Changing a minibinder's side chains against a Streptomyces polyketide cyclase

The binder covers a largely hydrophobic surface of this Streptomyces polyketide cyclase, where a helix lies beside strands and proline-bearing loops, with acidic side chains at the margins. All structures and outcomes here are computed, and none has been tested by experiment.

Target sequence: MVSLQKPFDREDAMWNYEHSITTSAAAEAIWAYYEDPARWPEWDPEIKELTLDRPFGAGASGFLHLHDLPPAPLAVTEVQPPTDFRTETGMPDGTVIGFTHRLRAETGGRVRITHGVQIAGPSAGAELGALLTAGVPDAMRRLADVAEADAG

Starting binder: RRKPAPGMTPEEDERDRQEQLRLARSLLPKLLIAFVRFSAEVYRQLKNGEPDDPPAYIREAAVKTYQYGYFILLAERRIRRLIAAA

The two are predicted to dock like this:
């Protein structure tokens, strides 16, 4: 069961992760990658394909295909163009896994990229968290790299 | 062999690799127990000759079996990659 109606309560079994980098790429250049599922493999080397039942936006859902793995369900739950979006998946024990993506302007024309993972429920903890975040820093660096290269 | 993460010494990188390996190895048996539980329920129902229209709990068990199988494969892949990175 995936409970989209249950608010995240930080006093229940909860695990959170964030990683941040800065880039000279414009927020709009980064957002162009986020909003286009066909381009997700360009910045996240683990992703073979992302399919959605409708255009990228809150309420879209579909399947994330990682290399060498069967497809896993994924829902887009929140989108605030051109700065924030969240996707979500779950485990059969009712654990909810959220993936957050945030862009914020910094001084000097730079942008701060923050990707986060939030796990709430019976499987929340460092074990599942480490598994789900293993590739996050590398994917973020590649995202910045491809967005920077587009500007050059 | 992968390069250490930026700002990490080789010793720090190895400690991190070992901790990541410990976490994945700890998770994997828990996923396997859940997988076997749900797959055994599907198997039991099939052996018993379910009615022409299988009940919803069989379909749910099959879905849960797939979903736990996904996380098992993800954890196993993580372990293989961590061993290869040594």
């Amino acid at each position: 069961m995936v409970s989209l109606q249950k608010p995240f309560d930080r006093e229940d079994a909860m695990w959170n992760y964030e990683h941040s980098i800065t880039t000279s790429a414009a927020a709009e250049a980064i957002w162009a990658y986020y909003e286009d599922p066909a381009r997700w493999p360009e910045w996240d080397p683990e992703i073979k394909e992302l399919t959605l039942d409708r255009p990228f936006g809150a309420g879209a859902s579909g399947f994330l295909h990682l290399h060498d793995l069967p497809p896993a369900p994924l829902a887009v739950t929140e989108v605030q163009p051109p700065t924030d979006f969240r996707t979500e998946t779950g485990m059969p024990d009712g654990t909810v896994i959220g993936f957050t993506h945030r862009l914020r302007a910094e001084t000097g024309g730079r942008v701060r990229i923050t990707h986060g993972v939030q796990i709430a429920g019976p499987s929340a903890g460092a074990e599942l968290g480490a598994l789900l975040t293993a590739g996050v820093p590398d994917a973020m660096r590649r995202l910045a790299d491809v967005a920077e290269a587009d500007a050059g | 062999r992968r390069k250490p993460a930026p700002g990490m010494t080789p010793e720090e990188d190895e400690r991190d690799r070992q901790e990541q390996l410990r976490l994945a190895r700890s998770l994997l048996p828990k996923l396997l127990i859940a997988f076997v539980r749900f797959s055994a329920e599907v198997y039991r129902q099939l052996k018993n000759g379910e009615p022409d229209d299988p009940p919803a709990y069989i379909r749910e068990a099959a879905v849960k079996t797939y979903q736990y199988g996904y996380f098992i494969l993800l954890a196993e892949r993580r372990i293989r990659r961590l061993i290869a990175a040594a």

The binder has 86 residues and uses two helices. The first meets the target helix around Glu127. The second runs across the target's Pro92, Leu69, Pro70 and Leu131 to reach Glu46. Each variant is compared with the parent sequence, the best design up to that point.

1. Glutamine 20 to tyrosine: relative to the parent sequence, predicted binding deteriorates sharply. Gln20, in the binder's first helix, only grazes the target's Ala130, yet with tyrosine no reliable bound arrangement emerges. A bulky ring may fit poorly at this edge, but so light a contact does not explain so large a loss.

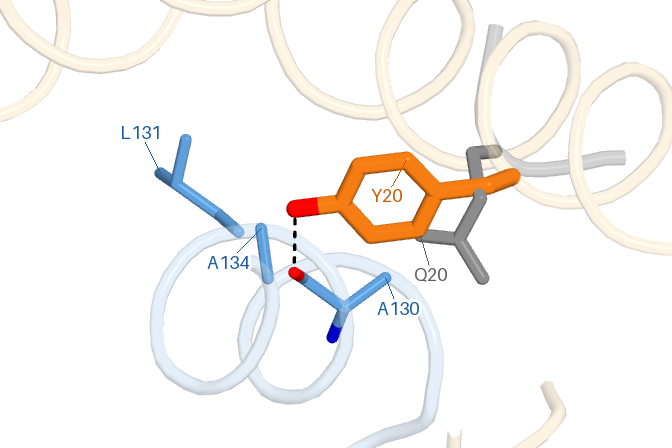
Glutamine 20 to tyrosine near Ala130, Leu131 and Ala134, with the old side chain gray, the new one orange and target residues blue. In every panel, a dashed line is a polar contact in that particular model; the text goes by what most predictions agree on, which may be fewer bonds.

2. The variant leucine 74 to phenylalanine shows a loss in predicted affinity. In the second helix, Leu74 rests against the target's Leu69 and Leu131. The ring keeps both and reaches the target's Leu66, while binder Arg81 gains a salt bridge to target Asp68. These additions do not account for the loss; perhaps a rigid ring sits awkwardly among the leucines.

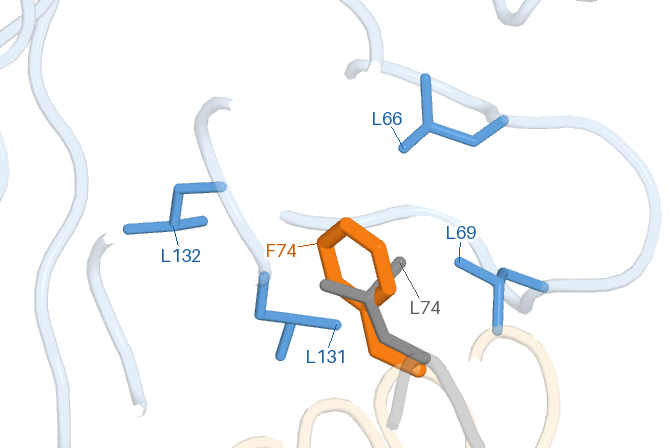
Leucine 74 to phenylalanine beside the target's Leu66, Leu69, Leu131 and Leu132.

3. With tyrosine 68 to arginine, tyrosine 70 to phenylalanine and leucine 73 to isoleucine, the binder is predicted to perform far worse than its parent. Originally, Tyr68 touches the target's Pro92, Tyr70 covers its Leu69, Pro70 and Ala72, and Leu73 meets its Pro70. The variant cannot be placed with confidence, and no single mutation can be blamed.

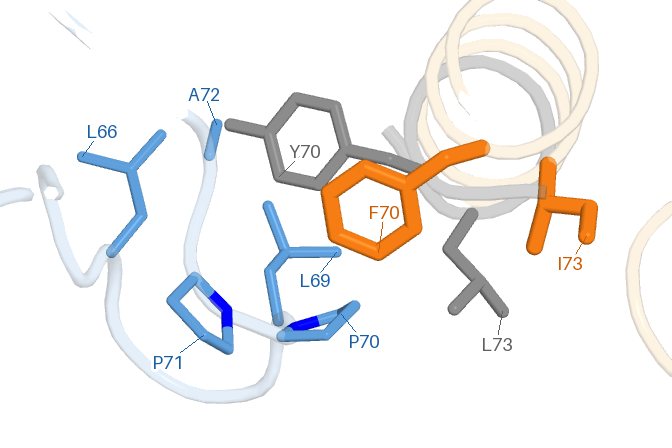
Tyrosine 70 to phenylalanine and leucine 73 to isoleucine, laid onto the parent's pose near the target's Leu69, Pro70 and Ala72.

4. Alanine 75 to arginine: modelled binding falls steeply. The methyl group of Ala75, in the second helix, lies against the target's Leu131, and arginine leaves no dependable complex. A positive charge may be costly beside that hydrophobic side chain.

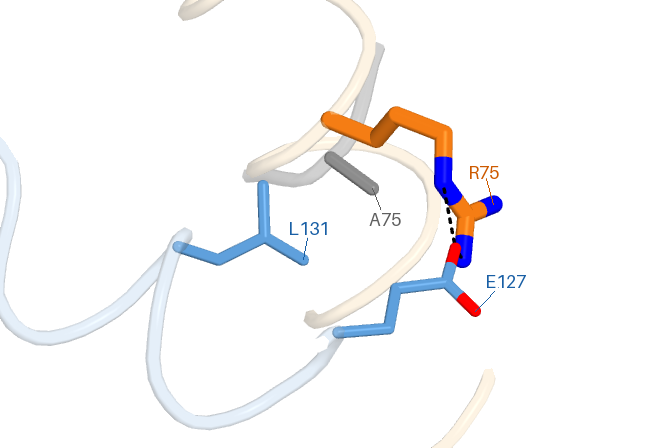
Alanine 75 to arginine near the target's Glu127 and Leu131.

5. Combining serine 26 to arginine, lysine 64 to proline and tyrosine 70 to valine brings a large loss in predicted affinity. In the parent, Ser26 hydrogen-bonds to the target's Glu127, Lys64 leans on its Pro92, and Tyr70 covers the loop around its Pro70. No convincing bound pose remains. Proline can disrupt a helix and valine covers less than a ring, but the effects cannot be separated.

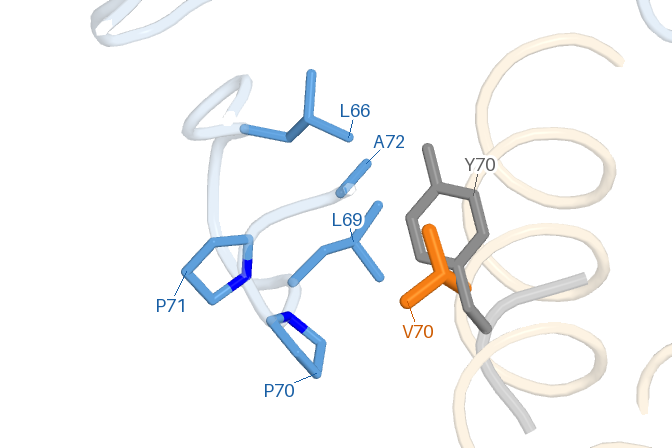
Tyrosine 70 to valine beside the target's Leu69, Pro70 and Ala72.

6. The form with leucine 23 to tyrosine, tyrosine 66 to phenylalanine and leucine 74 to asparagine is expected to bind far less well than the parent. Leu23 normally contacts the target's Ala126, Glu127 and Ala130, while Tyr66 touches its Pro70 and hydrogen-bonds to its Pro71 backbone. The variant's placement is uncertain. A short polar asparagine may suit the target's Leu69 and Leu131 poorly, though it is not tested alone.

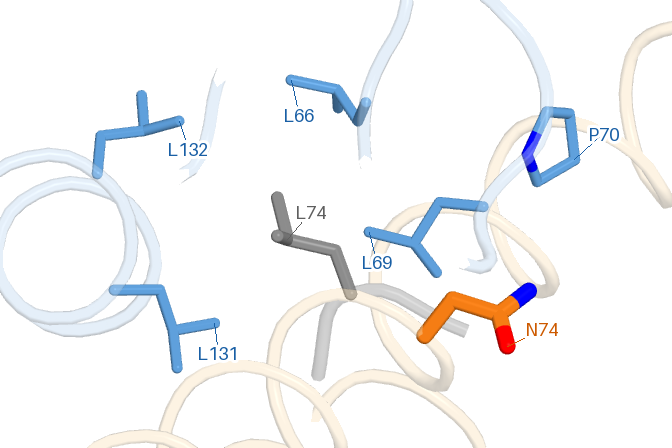
Leucine 74 to asparagine near the target's Leu66, Leu69 and Leu131.

7. Glutamine 20 to leucine, tyrosine 70 to histidine and alanine 75 to lysine: computed binding deteriorates severely. These positions face the target's Ala130, Pro70 loop and Leu131, respectively, and the variant finds no trustworthy pose. Lysine repeats the charge tried in variant 4, a plausible cause, but either other mutation could contribute. The starting binder is still the parent.

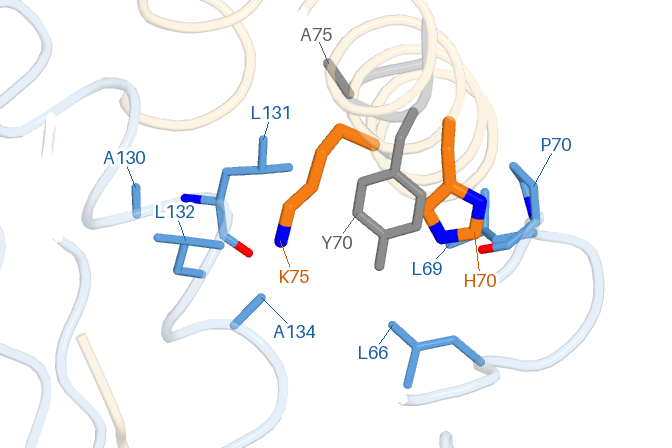
Tyrosine 70 to histidine and alanine 75 to lysine, laid onto the parent's pose near the target's Leu69, Pro70 and Leu131.

8. The variant with lysine 3 to arginine, leucine 27 to phenylalanine and arginine 81 to lysine shows a gain in predicted affinity. Phe27, in the first helix, keeps leucine's contacts with the target's Glu127 and Leu128 and extends to Leu131. Lys81 preserves the salt bridge to target Glu46, and position 3, in a loop, has no lasting contact before or after. Binder Tyr68 also picks up target Met91. Broader hydrophobic coverage by Phe27 is an appealing explanation, although it is not isolated. All three mutations enter the parent sequence.

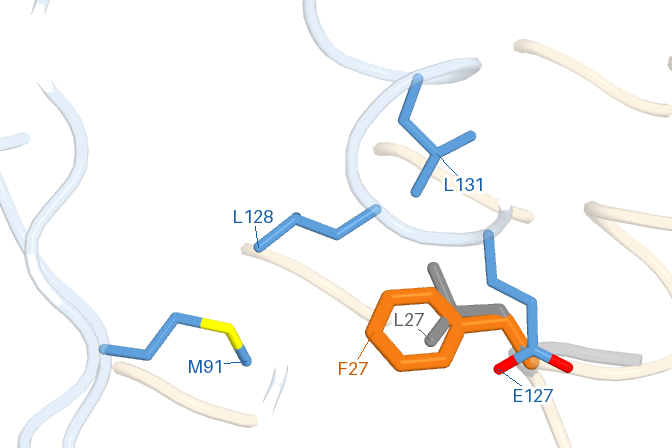
Leucine 27 to phenylalanine among the target's Met91, Glu127, Leu128 and Leu131.

9. With tyrosine 70 to phenylalanine, alanine 75 to methionine and arginine 78 to glutamine, the modelled binder performs on a par with its parent. Phe70 covers the same target residues as tyrosine, suggesting that the hydroxyl is dispensable. Met75 and Gln78 both meet the target's Leu131, but position 78 lets go of Ala134. Binder Tyr66 gains packing against target Pro71, while the Phe27 contact with Leu131 and the Tyr68 contact with Met91 disappear. Gains and losses may cancel, and the parent stays.

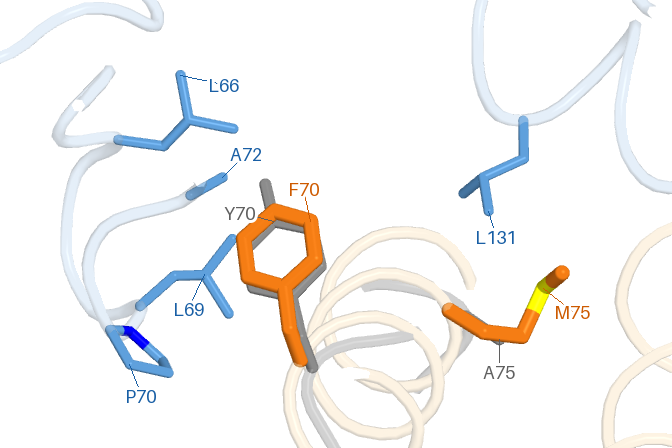
Tyrosine 70 to phenylalanine and alanine 75 to methionine near the target's Leu69, Pro70, Ala72 and Leu131.

10. Aspartate 16 to glutamate: predicted binding is essentially unchanged. Neither side chain makes steady contact with the target from this spot in the first helix, and the charge is conserved. The mutation is not kept.

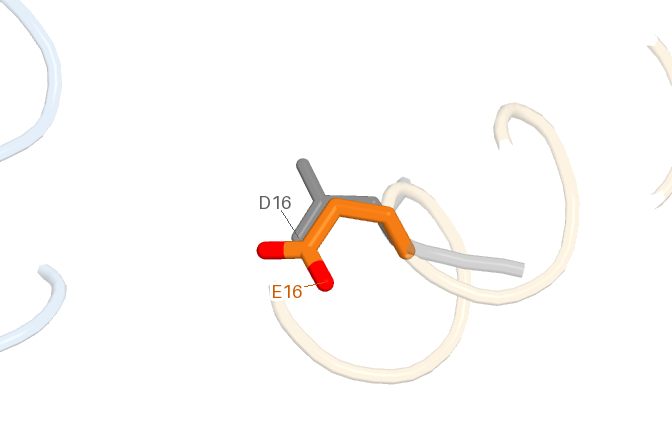
Aspartate 16 to glutamate, with no target residue close enough to draw.

11. The variant leucine 74 to arginine shows no real change in predicted affinity. Arginine retains the target's Leu69 and Leu131 and adds Leu132. Its flexible hydrocarbon stem may stand in for leucine in a way that a rigid ring or short amide cannot. Leucine stays in the parent.

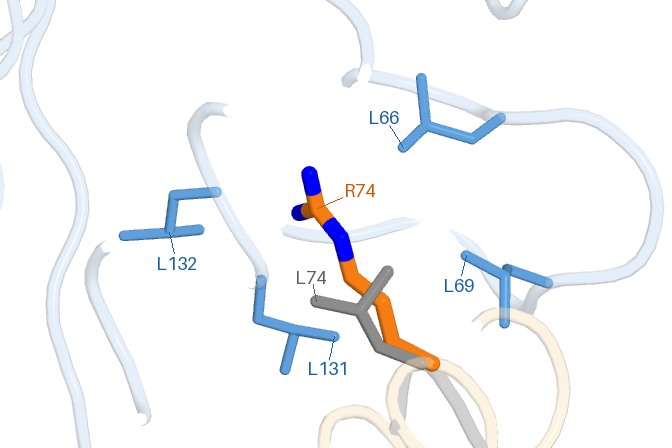
Leucine 74 to arginine beside the target's Leu66, Leu69, Leu131 and Leu132.

12. The leucine 23 to lysine form is predicted to perform far worse than the parent. Lysine still touches the target's Ala126 and Ala130 but loses Glu127 and forms no salt bridge with it. This patch probably prefers leucine's compact nonpolar shape, even with an acidic residue so close.

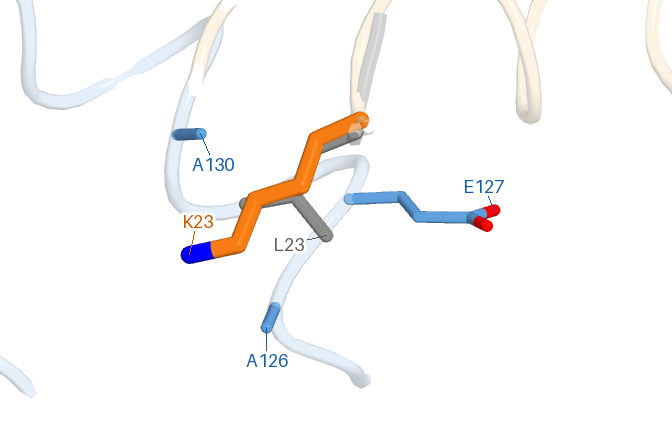
Leucine 23 to lysine beside the target's Ala126, Glu127 and Ala130.

13. Alanine 75 to histidine: modelled binding holds about level. Histidine keeps the contact with target Leu131, although binder Leu23, Phe27 and Tyr68 lose the target's Ala130, Leu131 and Met91, respectively. With methionine also tolerated, the trouble with arginine seems more likely to be charge than bulk alone. Alanine is retained.

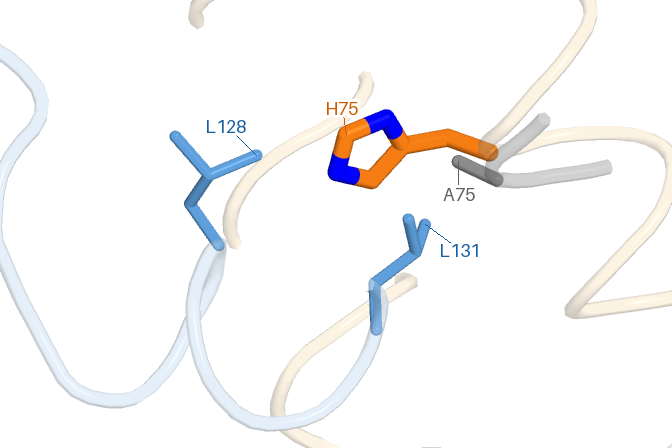
Alanine 75 to histidine near the target's Leu128 and Leu131.

14. The variant tyrosine 66 to phenylalanine shows a gain in predicted affinity. This second-helix residue gives up its packing against the target's Pro70 and its hydrogen bond to the Pro71 backbone, and now merely brushes Pro71. Binder Tyr68 also loses target Met91. The contacts do not explain the gain, which is carried into the parent sequence. The same mutation appeared in variant 6, showing how a combination can hide a useful change.

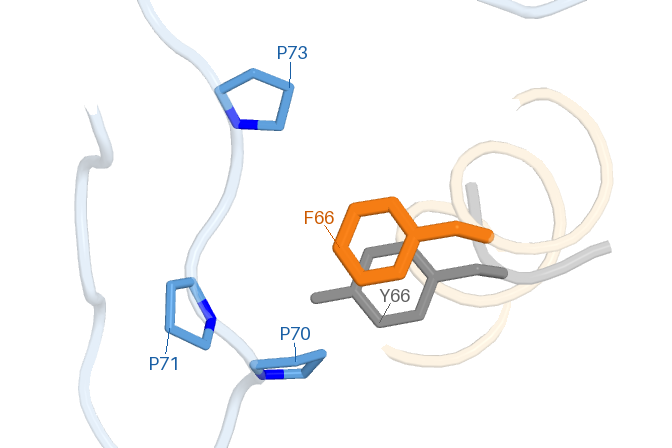
Tyrosine 66 to phenylalanine near the target's Pro70, Pro71 and Pro73.

15. With glutamine 20 to asparagine, arginine 37 to glutamate and tyrosine 68 to proline, the binder is expected to perform much worse than its parent. Gln20 only skims the target's Ala130 and Arg37 has no stable contact, whereas Tyr68 lies against the target's Pro92. No credible complex results. Proline removes that ring and may distort the second helix, but the other mutations remain suspects.

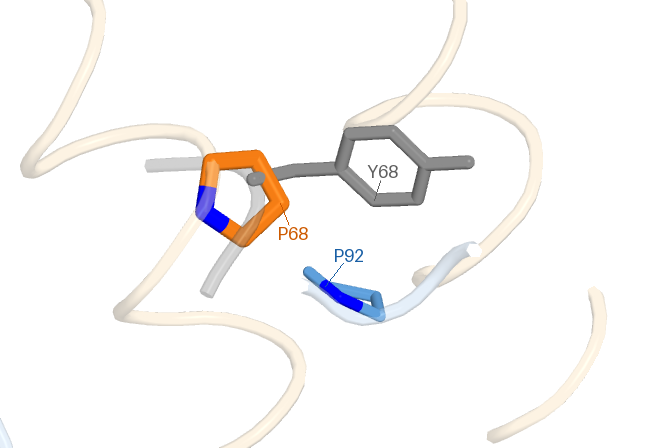
Tyrosine 68 to proline beside the target's Pro92.

16. Phenylalanine 66 to isoleucine: predicted binding deteriorates. The faint contact with the target's Pro71 vanishes, leaving no steady contact here. Isoleucine may lack the ring's reach, or its branching near the backbone may suit the helix less well. Phenylalanine stays.

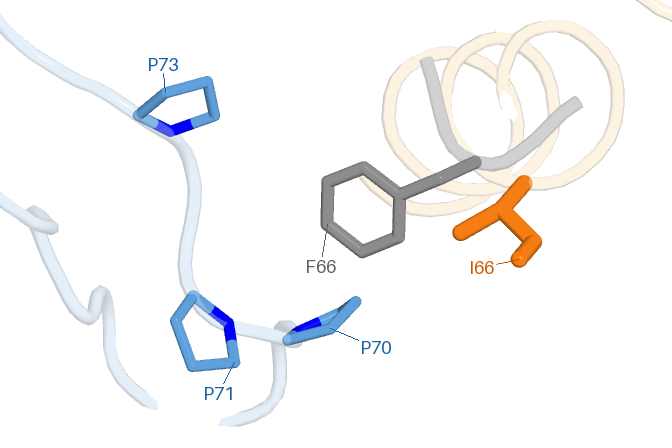
Phenylalanine 66 to isoleucine near the target's Pro70, Pro71 and Pro73.

The best design overall is variant 14, carrying Arg3, Phe27, Phe66 and Lys81. Its modelled interface is confident, and it is predicted to bind far better than the starting binder.

Final binder: RRRPAPGMTPEEDERDRQEQLRLARSFLPKLLIAFVRFSAEVYRQLKNGEPDDPPAYIREAAVKTFQYGYFILLAERRIRKLIAAA

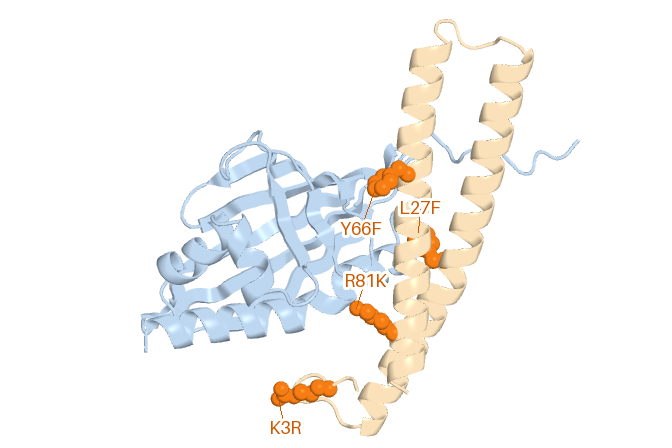
The final complex, with the target pale blue, the binder pale orange and side chains that differ from the start shown as orange spheres.

The predictions favor a hydrophobic center with polar anchors at its edges. On the binder's first helix, that means leucine at 23 against the target's Ala126 and Ala130, and phenylalanine at 27 against Leu128 and Leu131, though the latter was only tested in combination. On the second, Tyr68 covers the target's Pro92, an aromatic ring at 70 and Leu73 cover its Pro70 loop, and Phe71, never varied, meets its Met91, Ile97 and Leu128. Position 74 suits leucine or arginine, 75 an uncharged side chain, and 66 phenylalanine over tyrosine or isoleucine. At the edges, binder Ser26 and Lys30 hold target Glu127, while Arg77 and Lys81 pair with Glu46.

The predictions argue against tyrosine at 20, lysine at 23, phenylalanine at 74 and arginine at 75. Lysine at 75 and proline in the second helix are also doubtful, but appeared only alongside other mutations. Every variant that replaced Gln20 fared far worse, so keeping it is the cautious choice.